# A minibinder for a DUF4145 domain-containing protein from Burkholderiaceae

Target sequence: MAKWWLQSPIFGNPTLMICKEVYRALQNNQPHLAAMGVRAVLEQAMIDKIGGDRRSFSSNLNELYNQGHVSLLMRQRLESVLDVGSATIHRGHTPSESDLTTLVDIMEHVIESLYIHEPEVKRMAERVPPRPPSTAKSKKGSDEDP

Starting binder, 75 residues: NEIEEIKEELKKLQKELEKYPKNPKILKFSIRLMKLFIKLAKSLSDDNKEFFKELLSEAEGFVAKLEEEEKEAKQ

Predicted starting complex, target first:
Amino acid sequence: MAKWWLQSPIFGNPTLMICKEVYRALQNNQPHLAAMGVRAVLEQAMIDKIGGDRRSFSSNLNELYNQGHVSLLMRQRLESVLDVGSATIHRGHTPSESDLTTLVDIMEHVIESLYIHEPEVKRMAERVPPRPPSTAKSKKGSDEDP
Amino acid sequence: NEIEEIKEELKKLQKELEKYPKNPKILKFSIRLMKLFIKLAKSLSDDNKEFFKELLSEAEGFVAKLEEEEKEAKQ
Repeated sequence: MAKWWLQSPIFGNPTLMICKEVYRALQNNQPHLAAMGVRAVLEQAMIDKIGGDRRSFSSNLNELYNQGHVSLLMRQRLESVLDVGSATIHRGHTPSESDLTTLVDIMEHVIESLYIHEPEVKRMAERVPPRPPSTAKSKKGSDEDP
Repeated sequence: NEIEEIKEELKKLQKELEKYPKNPKILKFSIRLMKLFIKLAKSLSDDNKEFFKELLSEAEGFVAKLEEEEKEAKQ
């Protein structure tokens, strides 16, 4: 039973498998394990999307941002998730139920963005007719470049 | 990678969650997990909407059942 879960298209993805374990830790009143799990889910998702491990959460997050997967605002939120995970492990911090809910909200948003919204927008863009070449594009609109 | 595996996973998740205690915290996170997996399954089923239609409707009905149980448990 558990073995074929690891190999399914949804549950066989290491990121999504760890995601399920986060919810189990929350249900079993294991706040430290849940917070550590959220950090692990996010880091695995980042490694998957950037195509390799840059050897730290911060380096993986920087690359995720540099490749354009997340906004500056989401990068800042993910840095806060890292700090909660570090505080839990190294400083004896026990996240509140409200903090855990916020962490799960962030985790869900990132998973949805990377695994649902990005592919959906890509498919949507493929269905949009190309712009006619006779319209000159502004080459000076750098603030529109993510 | 196979659409049939998505169907199997959602059904098994639903059966597993049905066995959990009905307190508000457990229901809250069961609902969130189920909703996330429904969204993922919908995204993967874009070219196979008719094949998944009954499964996704059943899964959404299960979420609605859990939401009602959560409301009752919070009284």

The site on this DUF4145 protein is mostly helical, and the binder meets it mainly through its second helix. At one end, binder Leu40 and Leu44 lie against a hydrophobic patch that includes target Ile10, Leu16 and Ile116. At the other, binder Ile26, Phe29 and Ser30 gather around target Gln27. Between them, target Lys20 and Arg24 form a basic edge, while target Asp105, Glu108 and Glu112 form an acidic one.

Nothing here is measured in an assay: all structures and effects on binding are computed predictions. Each mutant is built on, and compared with, the best design so far, called the working design. Residues belong to the binder unless marked as the target's.

## 1. p.Lys28Arg + p.Arg32Lys

In the second helix, Lys28 grazes target Thr101, while Arg32 rests on target Tyr23 and forms salt bridges with target Asp105 and Glu108. The exchange appears, in the model, highly detrimental to binding. The mutant cannot be placed reliably on the target. Since net charge is unchanged, side-chain shape probably matters at one or both positions: arginine can span neighbouring carboxylates more readily than lysine.

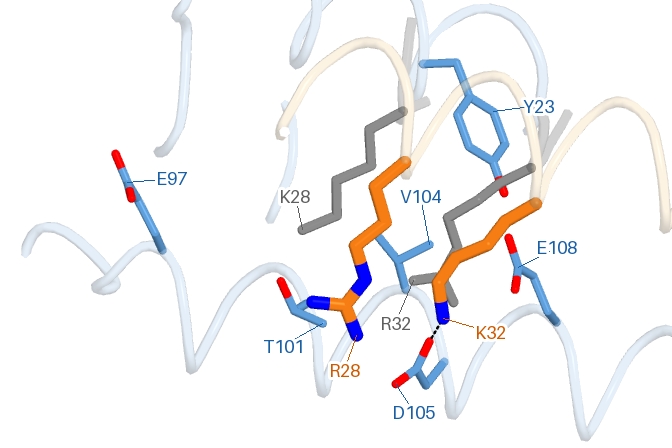
Mutations p.Arg32Lys + p.Lys28Arg, with old side chains in gray, new ones in orange, and target residues, including Tyr23, Thr101, Asp105 and Glu108, in blue. Only one of the repeated predictions is pictured each time, with dashes for its possible hydrogen bonds; the text counts only contacts that most of the models share.

## 2. p.Lys25Gly + p.Arg32Tyr

Lys25, early in the second helix, hydrogen-bonds to target Asn29, and Arg32 pairs with the acidic edge. With these mutations, the binder is expected to bind far less tightly. No dependable binding geometry emerges. Tyrosine cannot form arginine's salt bridges, and glycine tends to loosen helices, so either could be responsible.

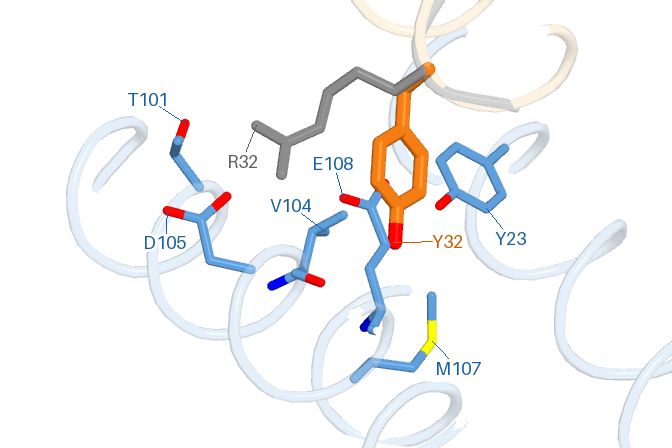
Mutation p.Arg32Tyr, overlaid on the earlier design's pose, near target Tyr23, Asp105 and Glu108.

## 3. p.Ile26Phe

Ile26, in the second helix, meets target Gln27 through both packing and a backbone hydrogen bond. Following this mutation, the target is predicted to be bound much worse than by the working design. The arrangement of the complex becomes uncertain. A rigid aromatic ring may be too bulky for the space beside target Gln27.

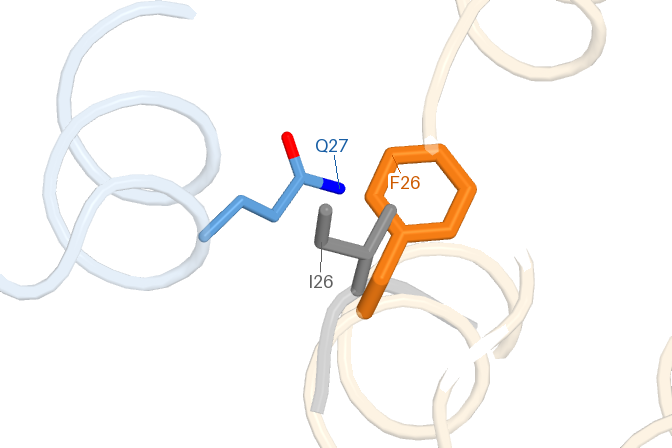
Mutation p.Ile26Phe beside target Gln27.

## 4. p.Ile6Glu + p.Ser43Glu

Ile6, in the first helix, has no lasting target contact; Ser43, late in the second, touches target Ile116. The pair appears strongly detrimental to predicted binding. The model settles on no trustworthy complex. Glu43 might be repelled by nearby target Glu120, or Glu6 might disturb the binder's own packing.

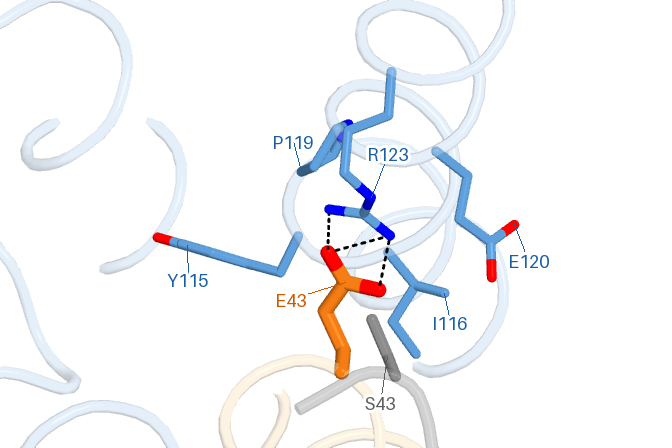
Mutation p.Ser43Glu near target Ile116, Glu120 and Arg123.

## 5. p.Glu5Gly + p.Leu36His

Glu5, in the first helix, lacks a steady partner on the target, while Leu36, midway along the second, brushes target Cys19, Tyr23, Ile111 and Glu112. With both replaced, the binder is expected to bind much less tightly. Its position on the target is unresolved. Polar histidine may suit these largely nonpolar surroundings poorly, although glycine could also weaken the first helix.

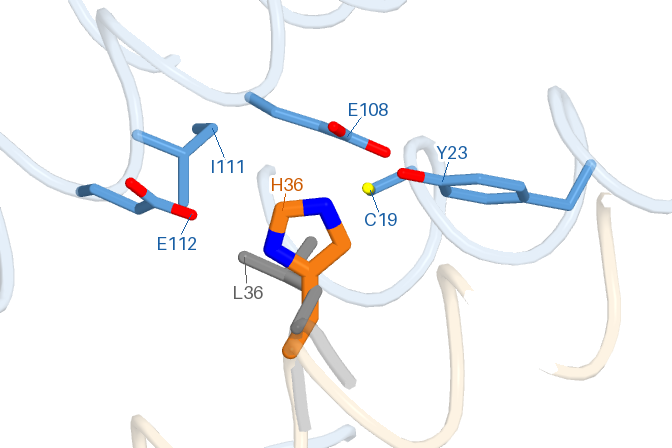
Mutation p.Leu36His, overlaid on the earlier design's pose, among target Cys19, Tyr23, Ile111 and Glu112.

## 6. p.Lys25Ile

Lys25, the hydrogen-bonding partner of target Asn29, now changes alone. Following this mutation, the target is predicted to be bound better than by the working design. Ile25 gives up that bond and lightly touches target Leu26 and Gln27, while Tyr20 gains a hydrogen bond to target Arg24. The benefit may come from a subtle resettling of this end of the binder. This mutant becomes the working design.

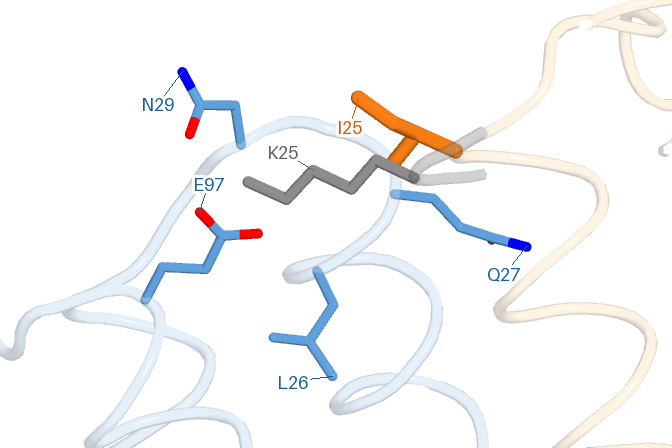
Mutation p.Lys25Ile near target Leu26, Gln27, Asn29 and Glu97.

## 7. p.Glu2Met + p.Leu33Glu

Glu2, in the first helix, only just reaches target Lys3; Leu33, in the second, lies against target Lys20 and Tyr23. The pair appears beneficial to modelled binding.

Met2 settles on target Pro9. Glu33 retains the contact with target Tyr23, adding a salt bridge to target Arg24 and a hydrogen bond to target Gln27. Elsewhere, Lys28 pairs with target Glu97, while the hydrogen bonds from Tyr20 and Ile26 disappear. A carboxylate plausibly complements the basic edge, and methionine the nonpolar proline ring, but their shares cannot be separated. Both mutations are carried forward.

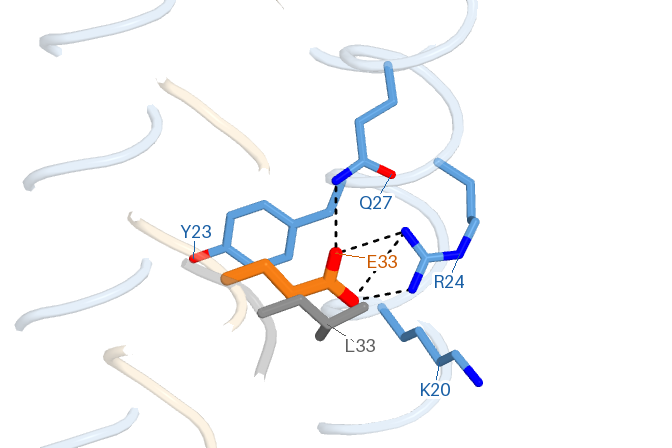
Mutation p.Leu33Glu among target Lys20, Tyr23, Arg24 and Gln27.

## 8. p.Glu9Lys + p.Phe37Leu

Glu9, in the first helix, leans on target Phe11, and Phe37, in the second, covers target Ile10 and Phe11. With these mutations, the binder is expected to bind less tightly. Lys9 makes no stable contact, and Leu37 keeps only target Phe11. Thinner coverage of this hydrophobic target loop is a likely cause, and both changes may contribute.

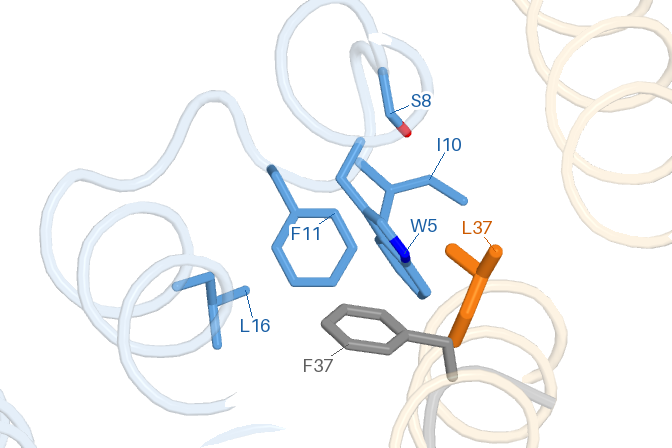
Mutation p.Phe37Leu near target Ile10, Phe11 and Leu16.

## 9. p.Glu33Leu + p.Leu40Tyr

Glu33 engages target Tyr23, Arg24 and Gln27, while Leu40 sits against target Ile10, Leu16 and Ile116. Following these mutations, the target is predicted to be bound far worse than by the working design. Leu33 touches target Lys20 and Tyr23 without polar bonds, and Lys28 loses its salt bridge. Tyr40 trades target Ile10 for target Phe11 and Tyr115. The missing charge pairs probably matter, and the larger, hydroxyl-bearing ring may fit the hydrophobic patch poorly.

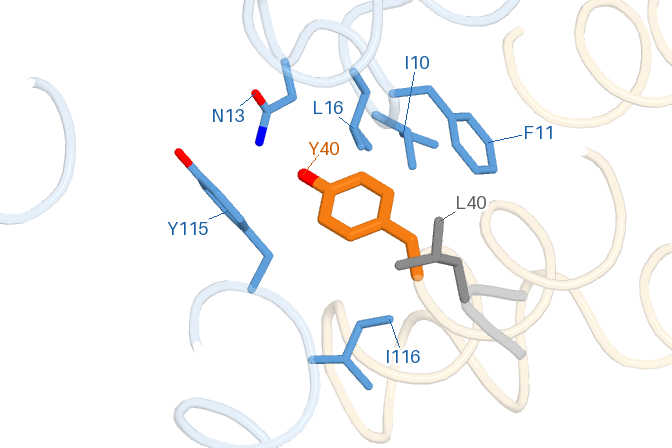
Mutation p.Leu40Tyr among target Ile10, Phe11, Leu16, Tyr115 and Ile116.

## 10. p.Glu9Ala + p.Ile26His

Glu9 contacts target Phe11, and Ile26 contacts target Gln27. The combination appears severely detrimental to computed binding. Ala9 no longer holds the target loop. His26 still meets target Gln27, but Tyr20 loses its own contact there. As with Phe26, a ring may crowd this corner, though shortening Glu9 could also account for the decline.

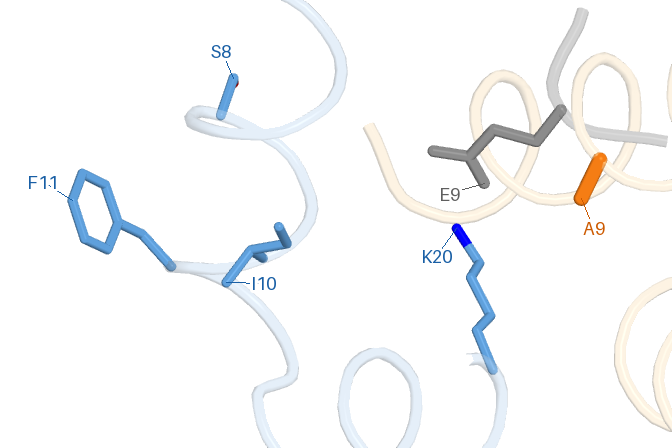
Mutation p.Glu9Ala near target Ser8, Ile10 and Phe11.

## 11. p.Ile26Ser + p.Glu33Leu

Ile26 and Glu33 both meet target Gln27, and Glu33 also engages target Tyr23 and Arg24. With this pair, the binder is expected to bind less tightly. Ser26 recovers the backbone hydrogen bond to target Gln27, and Tyr20 bonds to target Arg24 again. These gains seemingly fail to offset the salt bridges lost at positions 33 and 28.

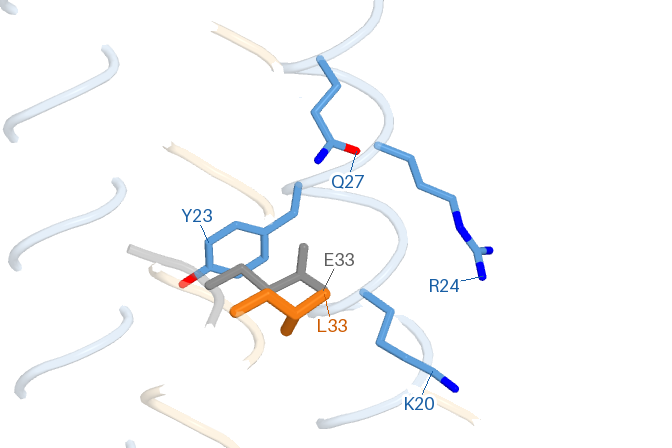
Mutation p.Glu33Leu among target Lys20, Tyr23, Arg24 and Gln27.

## 12. p.Tyr20Arg + p.Glu33Leu

Tyr20, in the loop between the first two helices, rests on target Gln27, which Glu33 also contacts along with target Tyr23 and Arg24. Following these mutations, the target is predicted to be bound much worse than by the working design. Arg20 finds no steady partner, and Leu33 retains only target Tyr23. Adding a positive charge while removing a negative one is probably unfavorable beside the basic edge.

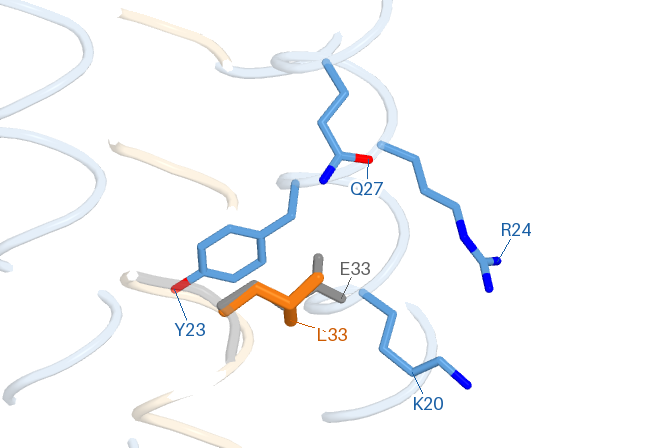
Mutation p.Glu33Leu in this mutant, with target Lys20, Tyr23, Arg24 and Gln27.

## 13. p.Ser43Phe

In the working design, Ser43 touches target Ile116 and makes a backbone hydrogen bond to target Arg123. The mutation appears highly detrimental to predicted binding. Phe43 spreads over target Ile116, Pro119, Glu120 and Arg123, but the hydrogen bond is gone. Together with the Glu43 mutant, this suggests that the position suits a small side chain, even when a large one touches more of the target.

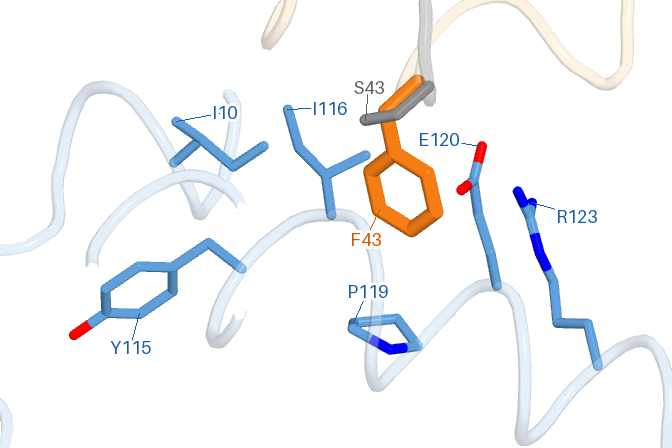
Mutation p.Ser43Phe beside target Ile116, Pro119, Glu120 and Arg123.

## 14. p.Arg32Trp

Arg32 bridges target Asp105 and Glu108. With tryptophan in its place, the binder is expected to bind far less tightly. The binder shifts, and Trp32 lodges against target Leu16, Cys19, Glu108 and Ile111, hydrogen-bonding to target Glu112. The salt bridges from positions 32 and 28 vanish, as does the bond between Ser30 and target Gln27. Arginine probably holds the helix in register, a reading consistent with the Lys32 and Tyr32 mutants.

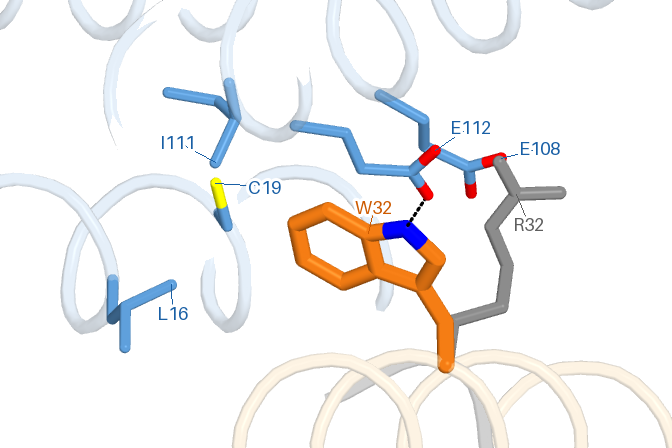
Mutation p.Arg32Trp, with the old binder overlaid on the new pose, near target Leu16, Cys19, Glu108, Ile111 and Glu112.

## 15. p.Glu5Lys + p.Tyr20Met

Glu5 now skims target Gln7 and Ser8, while Tyr20 lies on target Gln27. The pair appears beneficial to modelled binding. Lys5 rests against target Gln7 and Pro9, and Met20 against target Arg24 and Gln27. Glu9 gains contact with target Ser8 and Ile10, including a hydrogen bond to the latter's backbone. A closer fit along the target loop, methionine's flexibility, or both may explain the gain. Both mutations enter the working design.

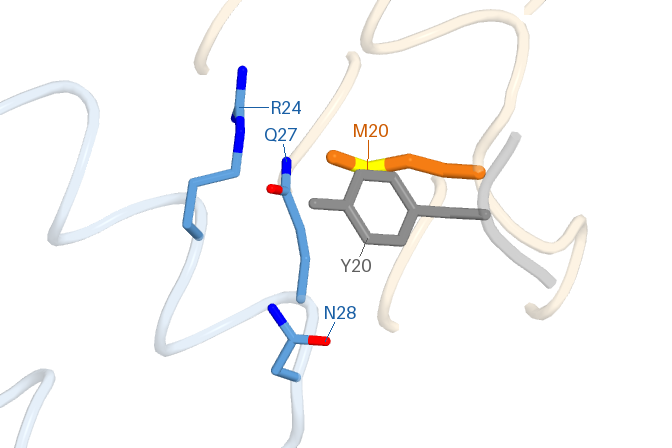
Mutation p.Tyr20Met near target Arg24, Gln27 and Asn28.

## 16. p.Leu44Phe

Leu44, near the end of the second helix, touches target Pro9 and Ile10. With phenylalanine there, the binder is expected to bind about as tightly. Phe44 keeps both contacts and reaches target Leu16, while Ser43 gains a hydrogen bond to the backbone of target Tyr115. The contacts do not explain why these additions bring no advantage. The working design keeps Leu44.

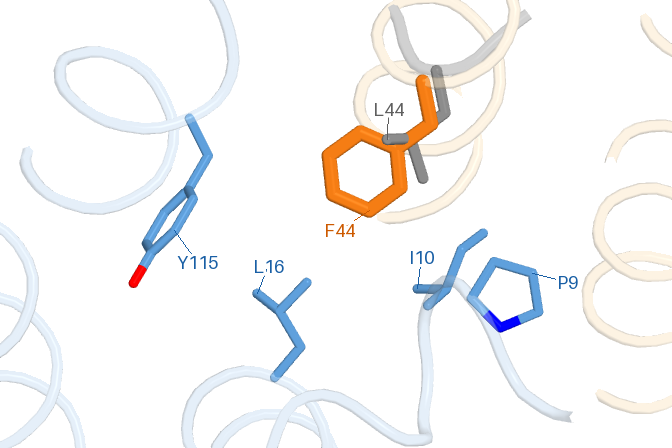
Mutation p.Leu44Phe among target Pro9, Ile10, Leu16 and Tyr115.

## The final design and what the target favors

The best design overall is mutant 15, which carries p.Glu2Met + p.Glu5Lys + p.Tyr20Met + p.Lys25Ile + p.Leu33Glu. It is predicted to bind far better than the starting design, and its interface is modelled with confidence.

Final sequence: NMIEKIKEELKKLQKELEKMPKNPIILKFSIREMKLFIKLAKSLSDDNKEFFKELLSEAEGFVAKLEEEEKEAKQ

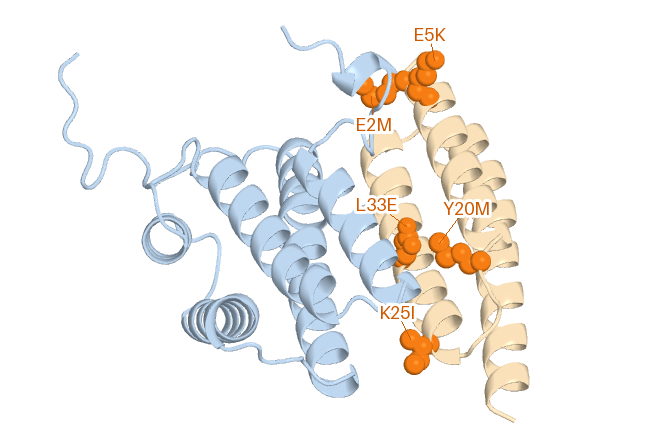
The whole final complex, with the target in pale blue, the binder in pale orange, and side chains that differ from the start as orange spheres.

The predictions favor a second helix that matches both charged edges of the site. Arg32 pairs with target Asp105 and Glu108, flanked by Lys28 on target Glu97 and Lys39 on target Glu112. Across the interface, Glu33 meets target Arg24, and Glu16 of the first helix meets target Lys20 and Arg24. Nonpolar Phe29, Leu36, Phe37 and Leu40 supply the packing along the helix, and position 44 accepts leucine or phenylalanine.

At the margins, the predictions favor Met2, Lys5 and Glu9 along the target stretch from Trp5 to Phe11, and nonpolar, nonaromatic side chains at positions 20, 25 and 26. Of the retained mutations, only p.Lys25Ile is tested alone.

The clearest changes to avoid are replacing Arg32 and placing a bulky ring at position 26 or 43. Paired mutations also argue against removing the acids at positions 9 and 33, shrinking Phe37, or introducing polar rings at positions 36 and 40. On this target, predicted binding depends more on matching charge and size than on adding contacts.